Antibody mutations at the interface with an archaeal DUF2769 protein

The target was a DUF2769 domain-containing protein from Archaea, possibly a single domain of it. Its site consisted of helical stretches and cysteine-containing loops.

Target sequence: MPEEMSPEEMEQKKEMVISMCICPSCPSWVECGEKGGYCFPTIGKSDCINEESGCICGGCPVTEEMGLTNVYYCTRGSEKEQLGK

Starting antibody Fv: VH: DVQLQESGPSLVKPSQTLSLTCSVTGDSVKNGLWSWIRKFPGNRLEYMGYVDEDGRARYNPSLKSRISITRDTSKNQYYLDLNSVTTEDTATYYCANFMLDYWGQGTLVTVSA VL: DIVLTQSPATLSVTPGNSVSLSCRASQSVYINLHWYQQKSHESPRLLIKYASTLESGIPSRFSGSGSGTDFTLSINSVETEDFGMYFCQQTRVHPFTFGGGTKLEIK

A model of the two together, with the target as the first chain:
């Protein structure tokens, strides 16, 4: 893992992840006012998505950008949370 | 390095099923998400749907009752079946990866009595 | 479905001049907006991804800008090989949708 980002760097990265995010196009997506980005450490698991009805994370640009290795971040938690287990 | 190639009939009669094959080289169909797109006369493009890494498909709602997208990972191919076609389904059909940065050459399918 | 409205429908330009093409989305697509070129008898070619990122191998005279609902593709010093159709496409919300296209033609 790279060194921990500053709060400002973390917030900038979070905003970039939300901007690139394709979660709203995912078959598991539930519209509830969330913006996606569930893979990101300060966002994590959805409060609204409870079922794994298909996953497009393997085709998401954030996966390559951040070196992500998991799937179903919306129901299982962020990359950090899933690796911490 | 990824190459996609459509194959199938160029002429289909109304009410029949249009069946196309996409052959993929340079990557494994098993390891990605793969799409079908069509372009109508008049330059209108339509995203038809995709098959995911688990073999599940998701379709444009405008087509969901007539469309099936499947794959065969042993042949490194994926397929489009469009049922009950009409002349309005005449289009050039493309296969592509999920985010559309690799496209096949396209195949014109005409639906005509 | 998200409607992408491209304007103008046709743009006539003398080679060497610069142009801008517009794509407007019916709701925010953030930066999940991509631009394609399609010449006669060819497949679409990705030019710009994520609103402003130039695809590898695409000439630097192409650039993209915008976010949310208003997007622009710019071509500085149009060359004869640039004539053809240009489409925008969104990948924020299912189903992915395309704009109606802008035809770039010689004046």
């Amino acid at each position: 893992m790279p060194e921990e980002m500053s709060p400002e760097e973390m917030e900038q990265k979070k905003e970039m992840v939300i901007s690139m995010c394709i979660c709203p196009s995912c078959p598991s997506w539930v519209e509830c006012g969330e913006k996606g980005g569930y893979c990101f450490p300060t966002i994590g698991k959805s409060d609204c998505i409870n079922e794994e009805s298909g996953c497009i994370c393997g085709g998401c640009p954030v996966t390559e950008e951040m070196g992500l290795t998991n799937v179903y971040y919306c129901t299982r938690g962020s990359e950090k949370e899933q690796l911490g287990k | 390095d990824v190459q996609l190639q459509e194959s199938g009939p160029s002429l289909v009669k109304p009410s029949q099923t249009l069946s196309l094959t996409c052959s993929v080289t340079g990557d494994s169909v098993k390891n990605g998400l793969w799409s079908w797109i069509r372009k109508f006369p008049g330059n209108r493009l339509e995203y038809m749907g995709y098959v995911d890494e688990d073999g599940r498909a998701r379709y444009n709602p405008s087509l969901k009752s007539r469309i099936s997208i499947t794959r065969d990972t042993s042949k490194n191919q994926y397929y489009l079946d469009l049922n009950s076609v009409t002349t309005e389904d005449t289009a050039t059909y493309y296969c592509a990866n999920f985010m559309l940065d690799y496209w096949g050459q396209g195949t014109l399918v005409t639906v005509s009595a | 479905d998200i409607v992408l409205t491209q304007s103008p429908a046709t743009l006539s330009v003398t080679p060497g001049n610069s142009v801008s093409l517009s794509c407007r989305a019916s709701q925010s697509v953030y930066i999940n907006l991509h631009w394609y070129q399609q010449k006669s008898h060819e497949s679409p070619r990705l030019l710009i991804k994520y609103a402003s990122t130039l695809e590898s191998g695409i000439p630097s005279r192409f650039s993209g800008s915008g976010s949310g609902t208003d997007f622009t593709l710019s071509i500085n010093s149009v060359e004869t090989e640039d004539f053809g159709m240009y489409f925008c496409q969104q990948t924020r919300v299912h189903p992915f949708t395309f704009g109606g296209g802008t035809k770039l033609e010689i004046k």

Nothing here was measured: the structures were predicted, and every outcome was inferred from them. The prefixes H: and L: mark the antibody's heavy and light chains, and unprefixed residues belong to the target. Numbering is sequential along each chain.

In the starting design, the first running best, the light chain lay along residues from Ile18 to Ser25 and reached Pro61. The heavy chain mainly covered Pro27 and the region around Ile56.

The first mutant combined L:p.Tyr30Ala and L:p.Asn32Asp in CDR-L1. The tyrosine had rested on Ser19, and the asparagine had hydrogen-bonded to the Met20 backbone. The modelled interface deteriorated sharply, and the antibody could not be placed reliably. Lost ring packing or a negative charge near backbone carbonyls could have been responsible.

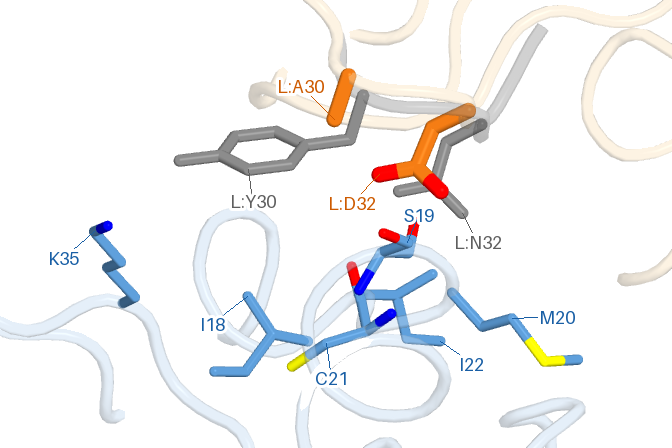
L:p.Tyr30Ala and L:p.Asn32Asp are overlaid on the earlier pose near Ser19 and Met20, with old side chains gray, new ones orange and target residues blue. The close-ups each come from a single predicted structure, whose polar contacts are dashed; the text goes by what most predictions agree on, which may be fewer bonds.

L:p.Ile31Asn replaced a CDR-L1 residue that touched Ser19 and Met20 and shared a backbone hydrogen bond with Ser19. The modelled interface held level, so the mutation was not kept. Asparagine retained the Ser19 contacts and added a hydrogen bond there, perhaps offsetting its loss of packing against Met20.

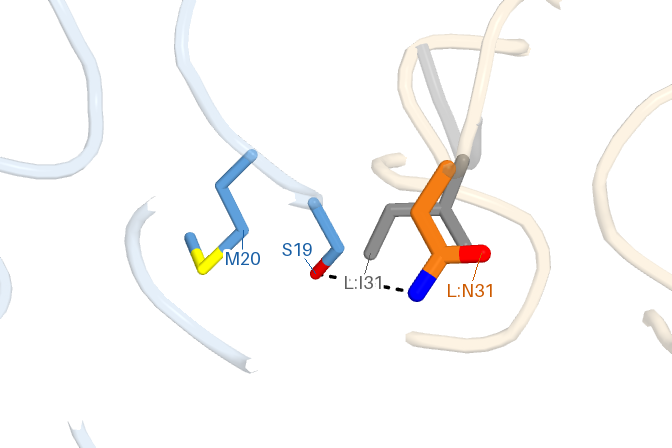
L:p.Ile31Asn is shown with Ser19 and Met20.

H:p.Arg58Asp reversed a charge in CDR-H2, where arginine had bonded to the Ser25 backbone and leaned on Pro27. This left the modelled interface much as it was, and arginine stayed. Aspartate kept only the Pro27 contact, suggesting that neither the hydrogen bond nor the positive charge was essential.

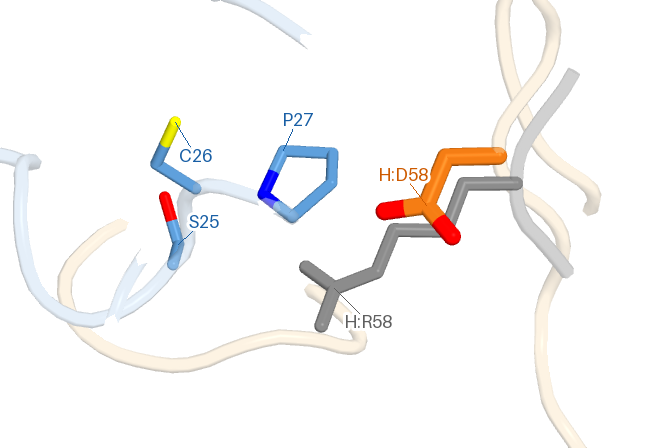
H:p.Arg58Asp is shown beside Ser25, Cys26 and Pro27.

L:p.Ile31Val shortened the isoleucine lying against Ser19 and Met20. The modelled interface was essentially unchanged, and the starting design remained the running best. Valine touched both residues without the backbone hydrogen bond, so a smaller hydrophobic group appeared adequate.

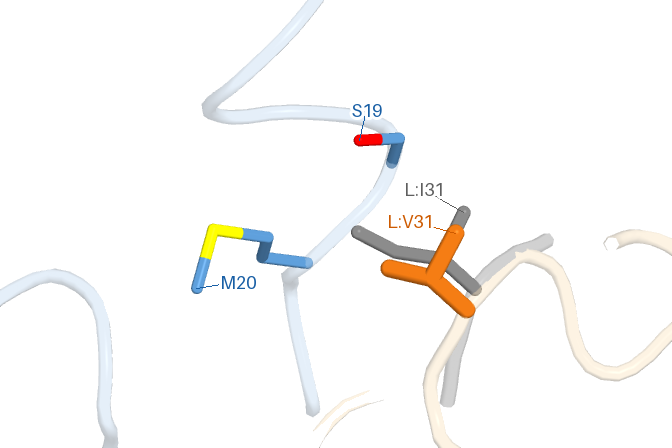
L:p.Ile31Val is drawn with Ser19 and Met20.

L:p.Phe96Trp enlarged a CDR-L3 ring that had only grazed Ser25. The modelled interface improved, and this mutant became the running best. Tryptophan packed against Ser25 and hydrogen-bonded to it. The backbones of L:Thr91 and L:Arg92 also gained bonds to that serine, and H:Met99 reached Ile22. The indole probably helped by offering both a larger surface and an NH donor, which phenylalanine lacks.

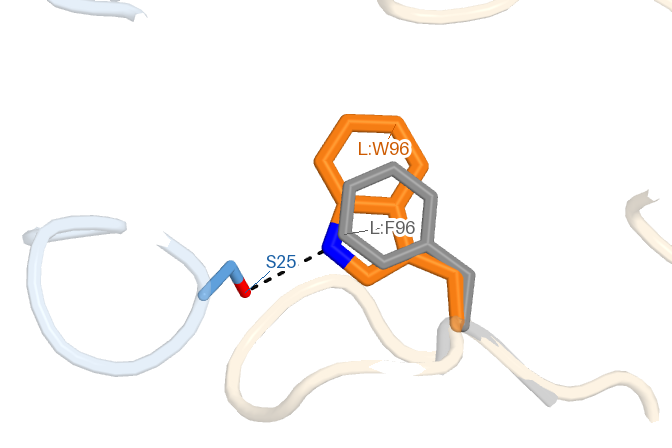
L:p.Phe96Trp is shown next to Ser25.

H:p.Leu33Ala and H:p.Asp52Phe came together. The CDR-H1 leucine had covered Ile56 and Gly58, while the CDR-H2 aspartate had scarcely reached Cys55. A large deterioration of the modelled interface followed, leaving no dependable pose. Lost hydrophobic cover and crowding by the new ring were both plausible causes.

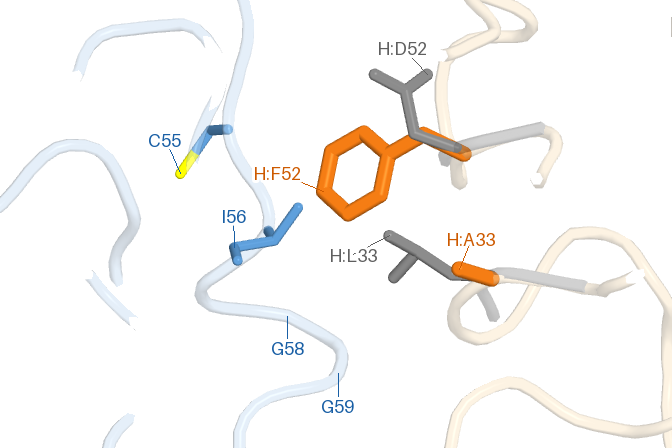
H:p.Leu33Ala and H:p.Asp52Phe are overlaid on the earlier pose near Cys55, Ile56 and Gly58.

Another mutant paired L:p.Asn32Asp with L:p.Arg92Lys. In the running best, the asparagine touched Met20. The CDR-L3 arginine bonded to the backbones of Ile18, Cys21 and Lys35, lay against Pro24, and held Ser25 through its own backbone. The modelled interface deteriorated severely, and the pose became uncertain. Lysine keeps the charge but cannot reproduce arginine's broad array of donors, although the aspartate might equally have been responsible.

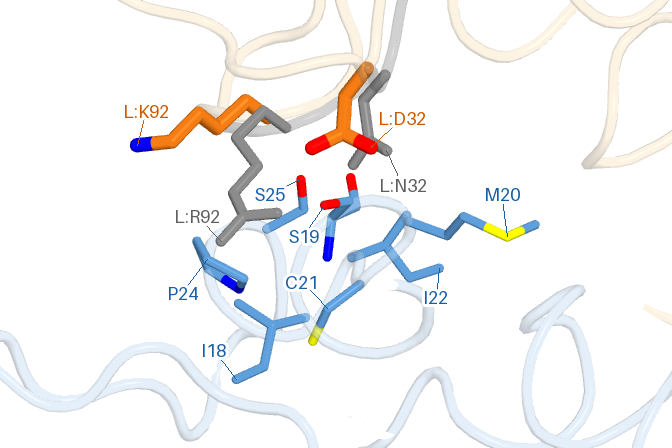
L:p.Asn32Asp and L:p.Arg92Lys are overlaid on the earlier pose near Ile18, Met20, Cys21 and Pro24.

L:p.His94Val exchanged a CDR-L3 histidine that sat against Ser25. The modelled interface deteriorated. Valine still touched the serine, but H:Arg56 lost its bond to Tyr72, H:Arg58 lost its bond to the Ser25 backbone, and H:Met99 left Ile22. The cost therefore seemed indirect, perhaps a shift in how the heavy chain sat.

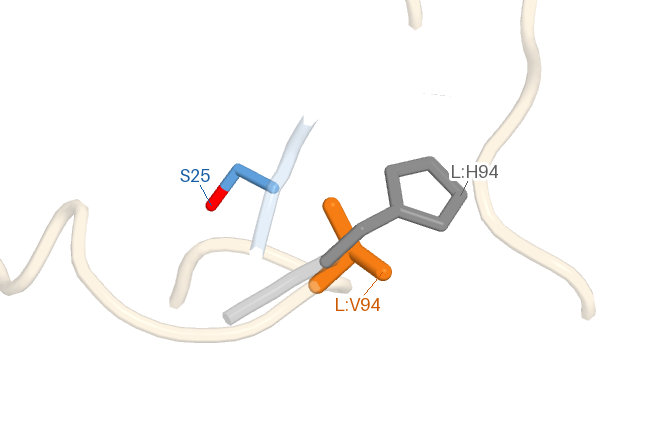
L:p.His94Val is drawn beside Ser25.

H:p.Arg58Glu was combined with the reversion L:p.Trp96Phe. The arginine had contacted Pro27 and the Ser25 backbone, and the tryptophan had packed and bonded with Ser25. Together they made the modelled interface deteriorate. Glutamate kept only Pro27, phenylalanine hardly met Ser25, and the additional contacts that had arrived with tryptophan disappeared. The reversion could plausibly explain this, leaving glutamate's effect unresolved.

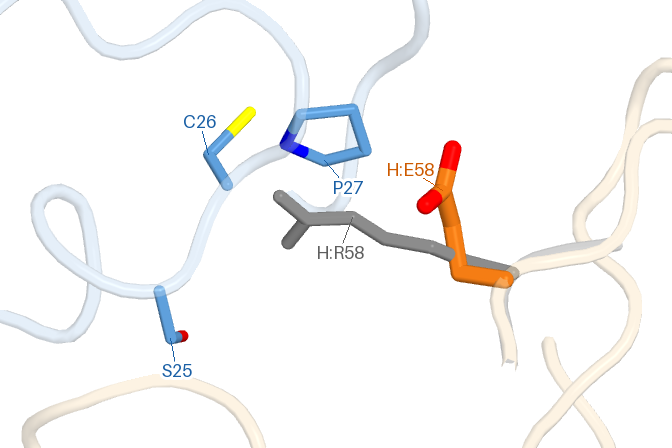
H:p.Arg58Glu is shown with Ser25, Cys26 and Pro27.

H:p.Arg56Asn in CDR-H2 was also paired with L:p.Trp96Phe, replacing hydrogen-bond partners of Tyr72 and Ser25 respectively. Here the modelled interface deteriorated greatly, and no trustworthy placement emerged. Since the starting design had held a pose with L:Phe96, shortening the arginine probably contributed, though it was not tested alone.

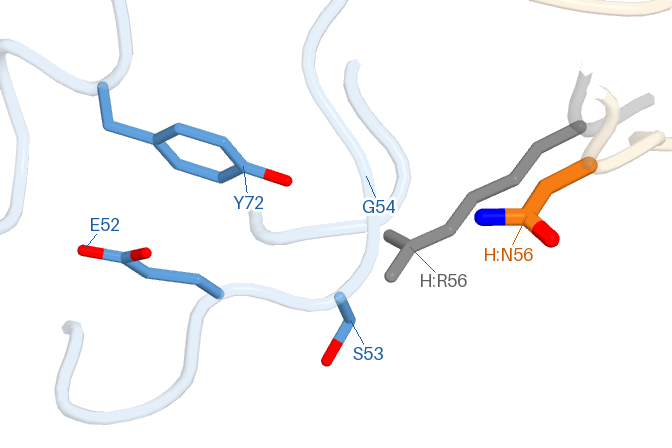
H:p.Arg56Asn is shown near Glu52, Ser53, Gly54 and Tyr72.

H:p.Leu33Ser and L:p.Tyr50Gly changed the leucine over Ile56 and Gly58 and the CDR-L2 tyrosine against Met20 and Pro61. The result was a deterioration of the modelled interface. Serine only brushed Cys55 and Ile56, and glycine made no consistent contact. H:Tyr50 and H:Asp52 gained bonds to the target backbone, but H:Arg56, L:Asn32 and L:Arg92 lost contacts. The new polar bonds apparently could not compensate for these losses and the reduced hydrophobic packing.

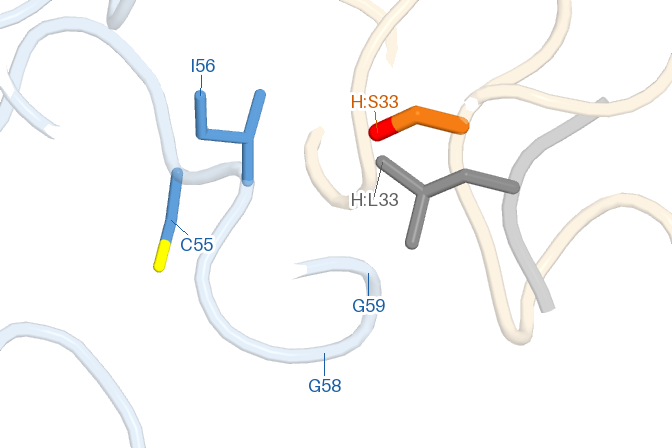
H:p.Leu33Ser is drawn with Cys55, Ile56, Gly58 and Gly59.

H:p.Arg58Tyr put a ring in place of the arginine spanning Pro27 and the Ser25 backbone. The modelled interface stayed about level, and the L:Trp96 mutant remained the running best. Tyrosine kept Pro27 and bonded to the Ser53 backbone instead, seemingly an even trade.

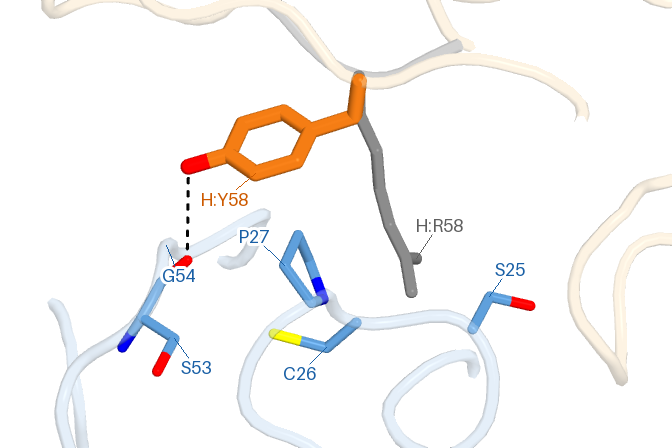
H:p.Arg58Tyr is shown near Ser25, Pro27 and Ser53.

L:p.Ile31Leu was made alongside L:p.Val93Tyr. The isoleucine had touched Ser19 and Met20, and the CDR-L3 valine had bonded to Ser25 through its backbone. With this pair the modelled interface improved, and both were carried forward. Both positions kept their contacts, while leucine added Met16 and tyrosine added Pro24, although L:His94 lost its packing against Ser25. Wider nonpolar coverage was a likely reason, but neither mutation could be credited separately.

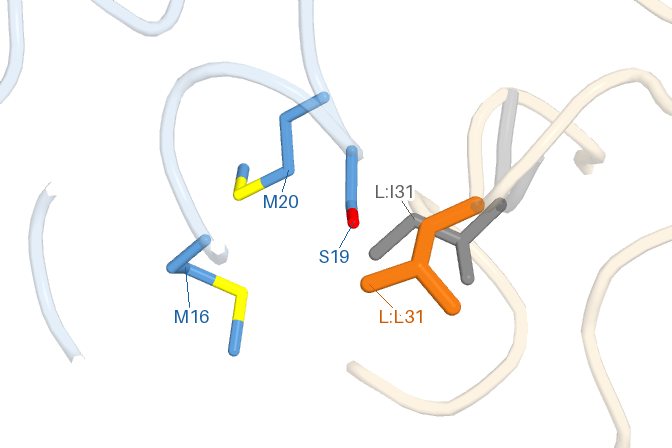
L:p.Ile31Leu is shown with Met16, Ser19 and Met20.

H:p.Arg58Phe again replaced the arginine contacting Pro27 and the Ser25 backbone. An improvement in the modelled interface made this the new running best. Phenylalanine touched only Pro27, while H:Phe98 gained Ile22 and L:His94 regained Ser25. Aromatic rings often pack well against proline, yet tyrosine had brought no gain. Its hydroxyl may have favored a different placement, or the intervening light-chain mutations may have mattered.

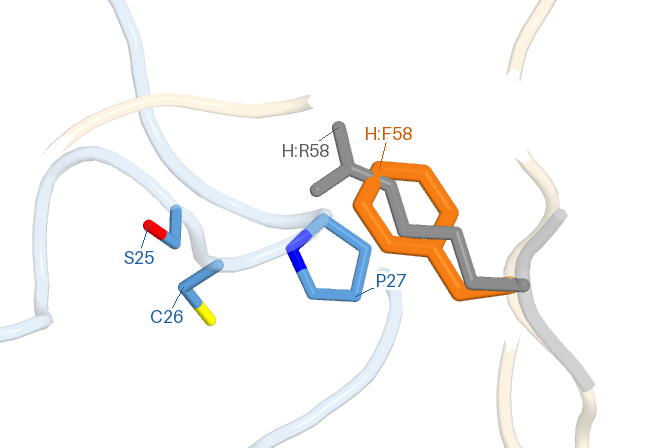
H:p.Arg58Phe is drawn beside Ser25, Cys26 and Pro27.

H:p.Phe98Ile altered the CDR-H3 residue lying across Ile22, Ile56 and Gly59. The modelled interface deteriorated markedly. Isoleucine reached only Gly59, and L:Arg92 lost its bond to Lys35. Other heavy-chain residues gained contacts with Glu52, Gly58 and Gly59, but these apparently could not replace a ring bridging the target's isoleucines.

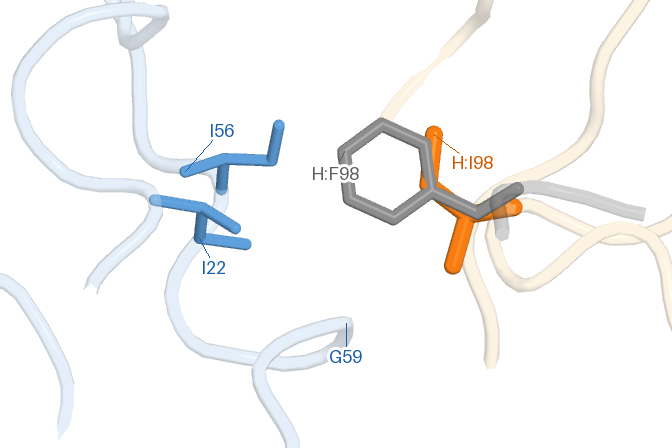
H:p.Phe98Ile is shown with Ile22, Ile56 and Gly59.

L:p.Arg92Glu reversed the charge of the residue that engaged Pro24, Ser25 and the backbones of Ile18, Cys21 and Lys35. The deterioration of the modelled interface was steep, with no reliable pose to inspect. Glutamate's carboxylate cannot donate hydrogen bonds and would probably repel the backbone carbonyls that suited arginine.

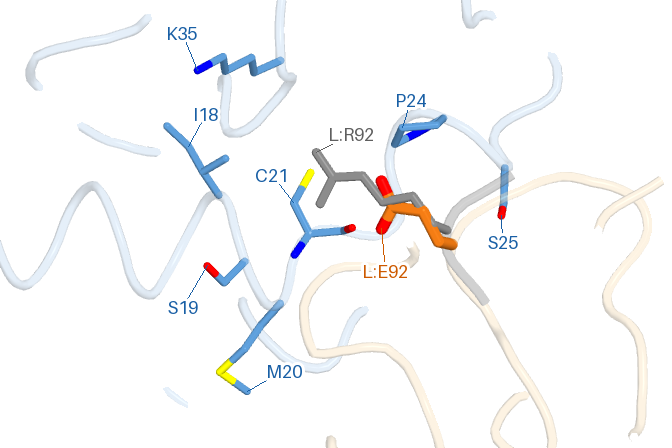
L:p.Arg92Glu is shown near Ile18, Cys21, Pro24, Ser25 and Lys35.

L:p.Tyr50Val reduced the side chain resting on Met20 and Pro61. The modelled interface showed little net change, and tyrosine was retained. Valine kept both contacts, suggesting that a ring was unnecessary here. Elsewhere, gains and losses may have balanced. L:Lys49 formed a salt bridge with Glu64, L:Asn32 moved its bond from the Cys21 backbone to that of Met20, and both L:Leu31 and L:Asn32 stopped packing against Met20.

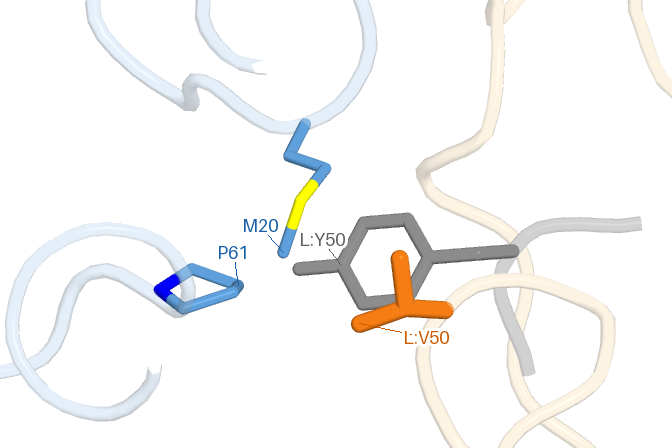
L:p.Tyr50Val is drawn with Met20 and Pro61.

The best design overall carried L:p.Phe96Trp, L:p.Ile31Leu, L:p.Val93Tyr and H:p.Arg58Phe. Its modelled interface had improved greatly over the start and was predicted with confidence.

Final sequence: VH: DVQLQESGPSLVKPSQTLSLTCSVTGDSVKNGLWSWIRKFPGNRLEYMGYVDEDGRAFYNPSLKSRISITRDTSKNQYYLDLNSVTTEDTATYYCANFMLDYWGQGTLVTVSA VL: DIVLTQSPATLSVTPGNSVSLSCRASQSVYLNLHWYQQKSHESPRLLIKYASTLESGIPSRFSGSGSGTDFTLSINSVETEDFGMYFCQQTRYHPWTFGGGTKLEIK

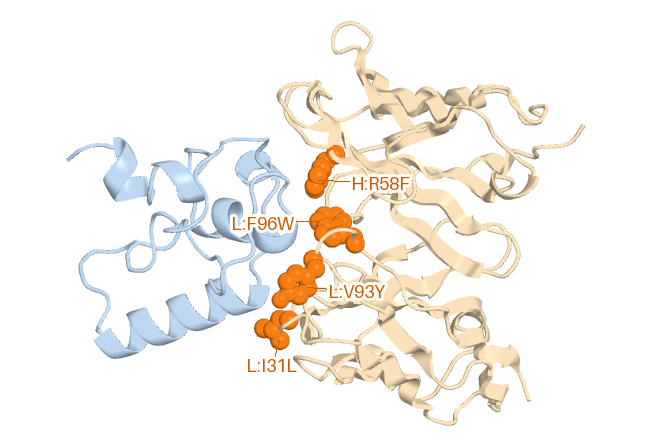
The whole final complex is shown with the target pale blue, the antibody pale orange and the side chains that differ from the start as orange spheres.

Against this target, the predictions favored hydrogen bonds to Ser25 and the nearby backbone, surrounded by nonpolar packing. The polar center called for donors, with L:Trp96 meeting Ser25 and L:Arg92 meeting the backbones of Ile18, Cys21 and Lys35. The preferred packing came from H:Phe98 across Ile22 and Ile56, H:Phe58 on Pro27, and the pair L:Leu31 and L:Tyr93 reaching Met16 and Pro24. Either tyrosine or valine served at L:50, and L:31 tolerated several side chains.

The predictions disfavored an acid at L:92, isoleucine in place of the ring at H:98, and valine in place of L:His94. On the less certain evidence of paired mutations, they also argued against aspartate at L:32, phenylalanine at H:52, glycine at L:50, and shortening H:Leu33, H:Arg56 or L:Tyr30.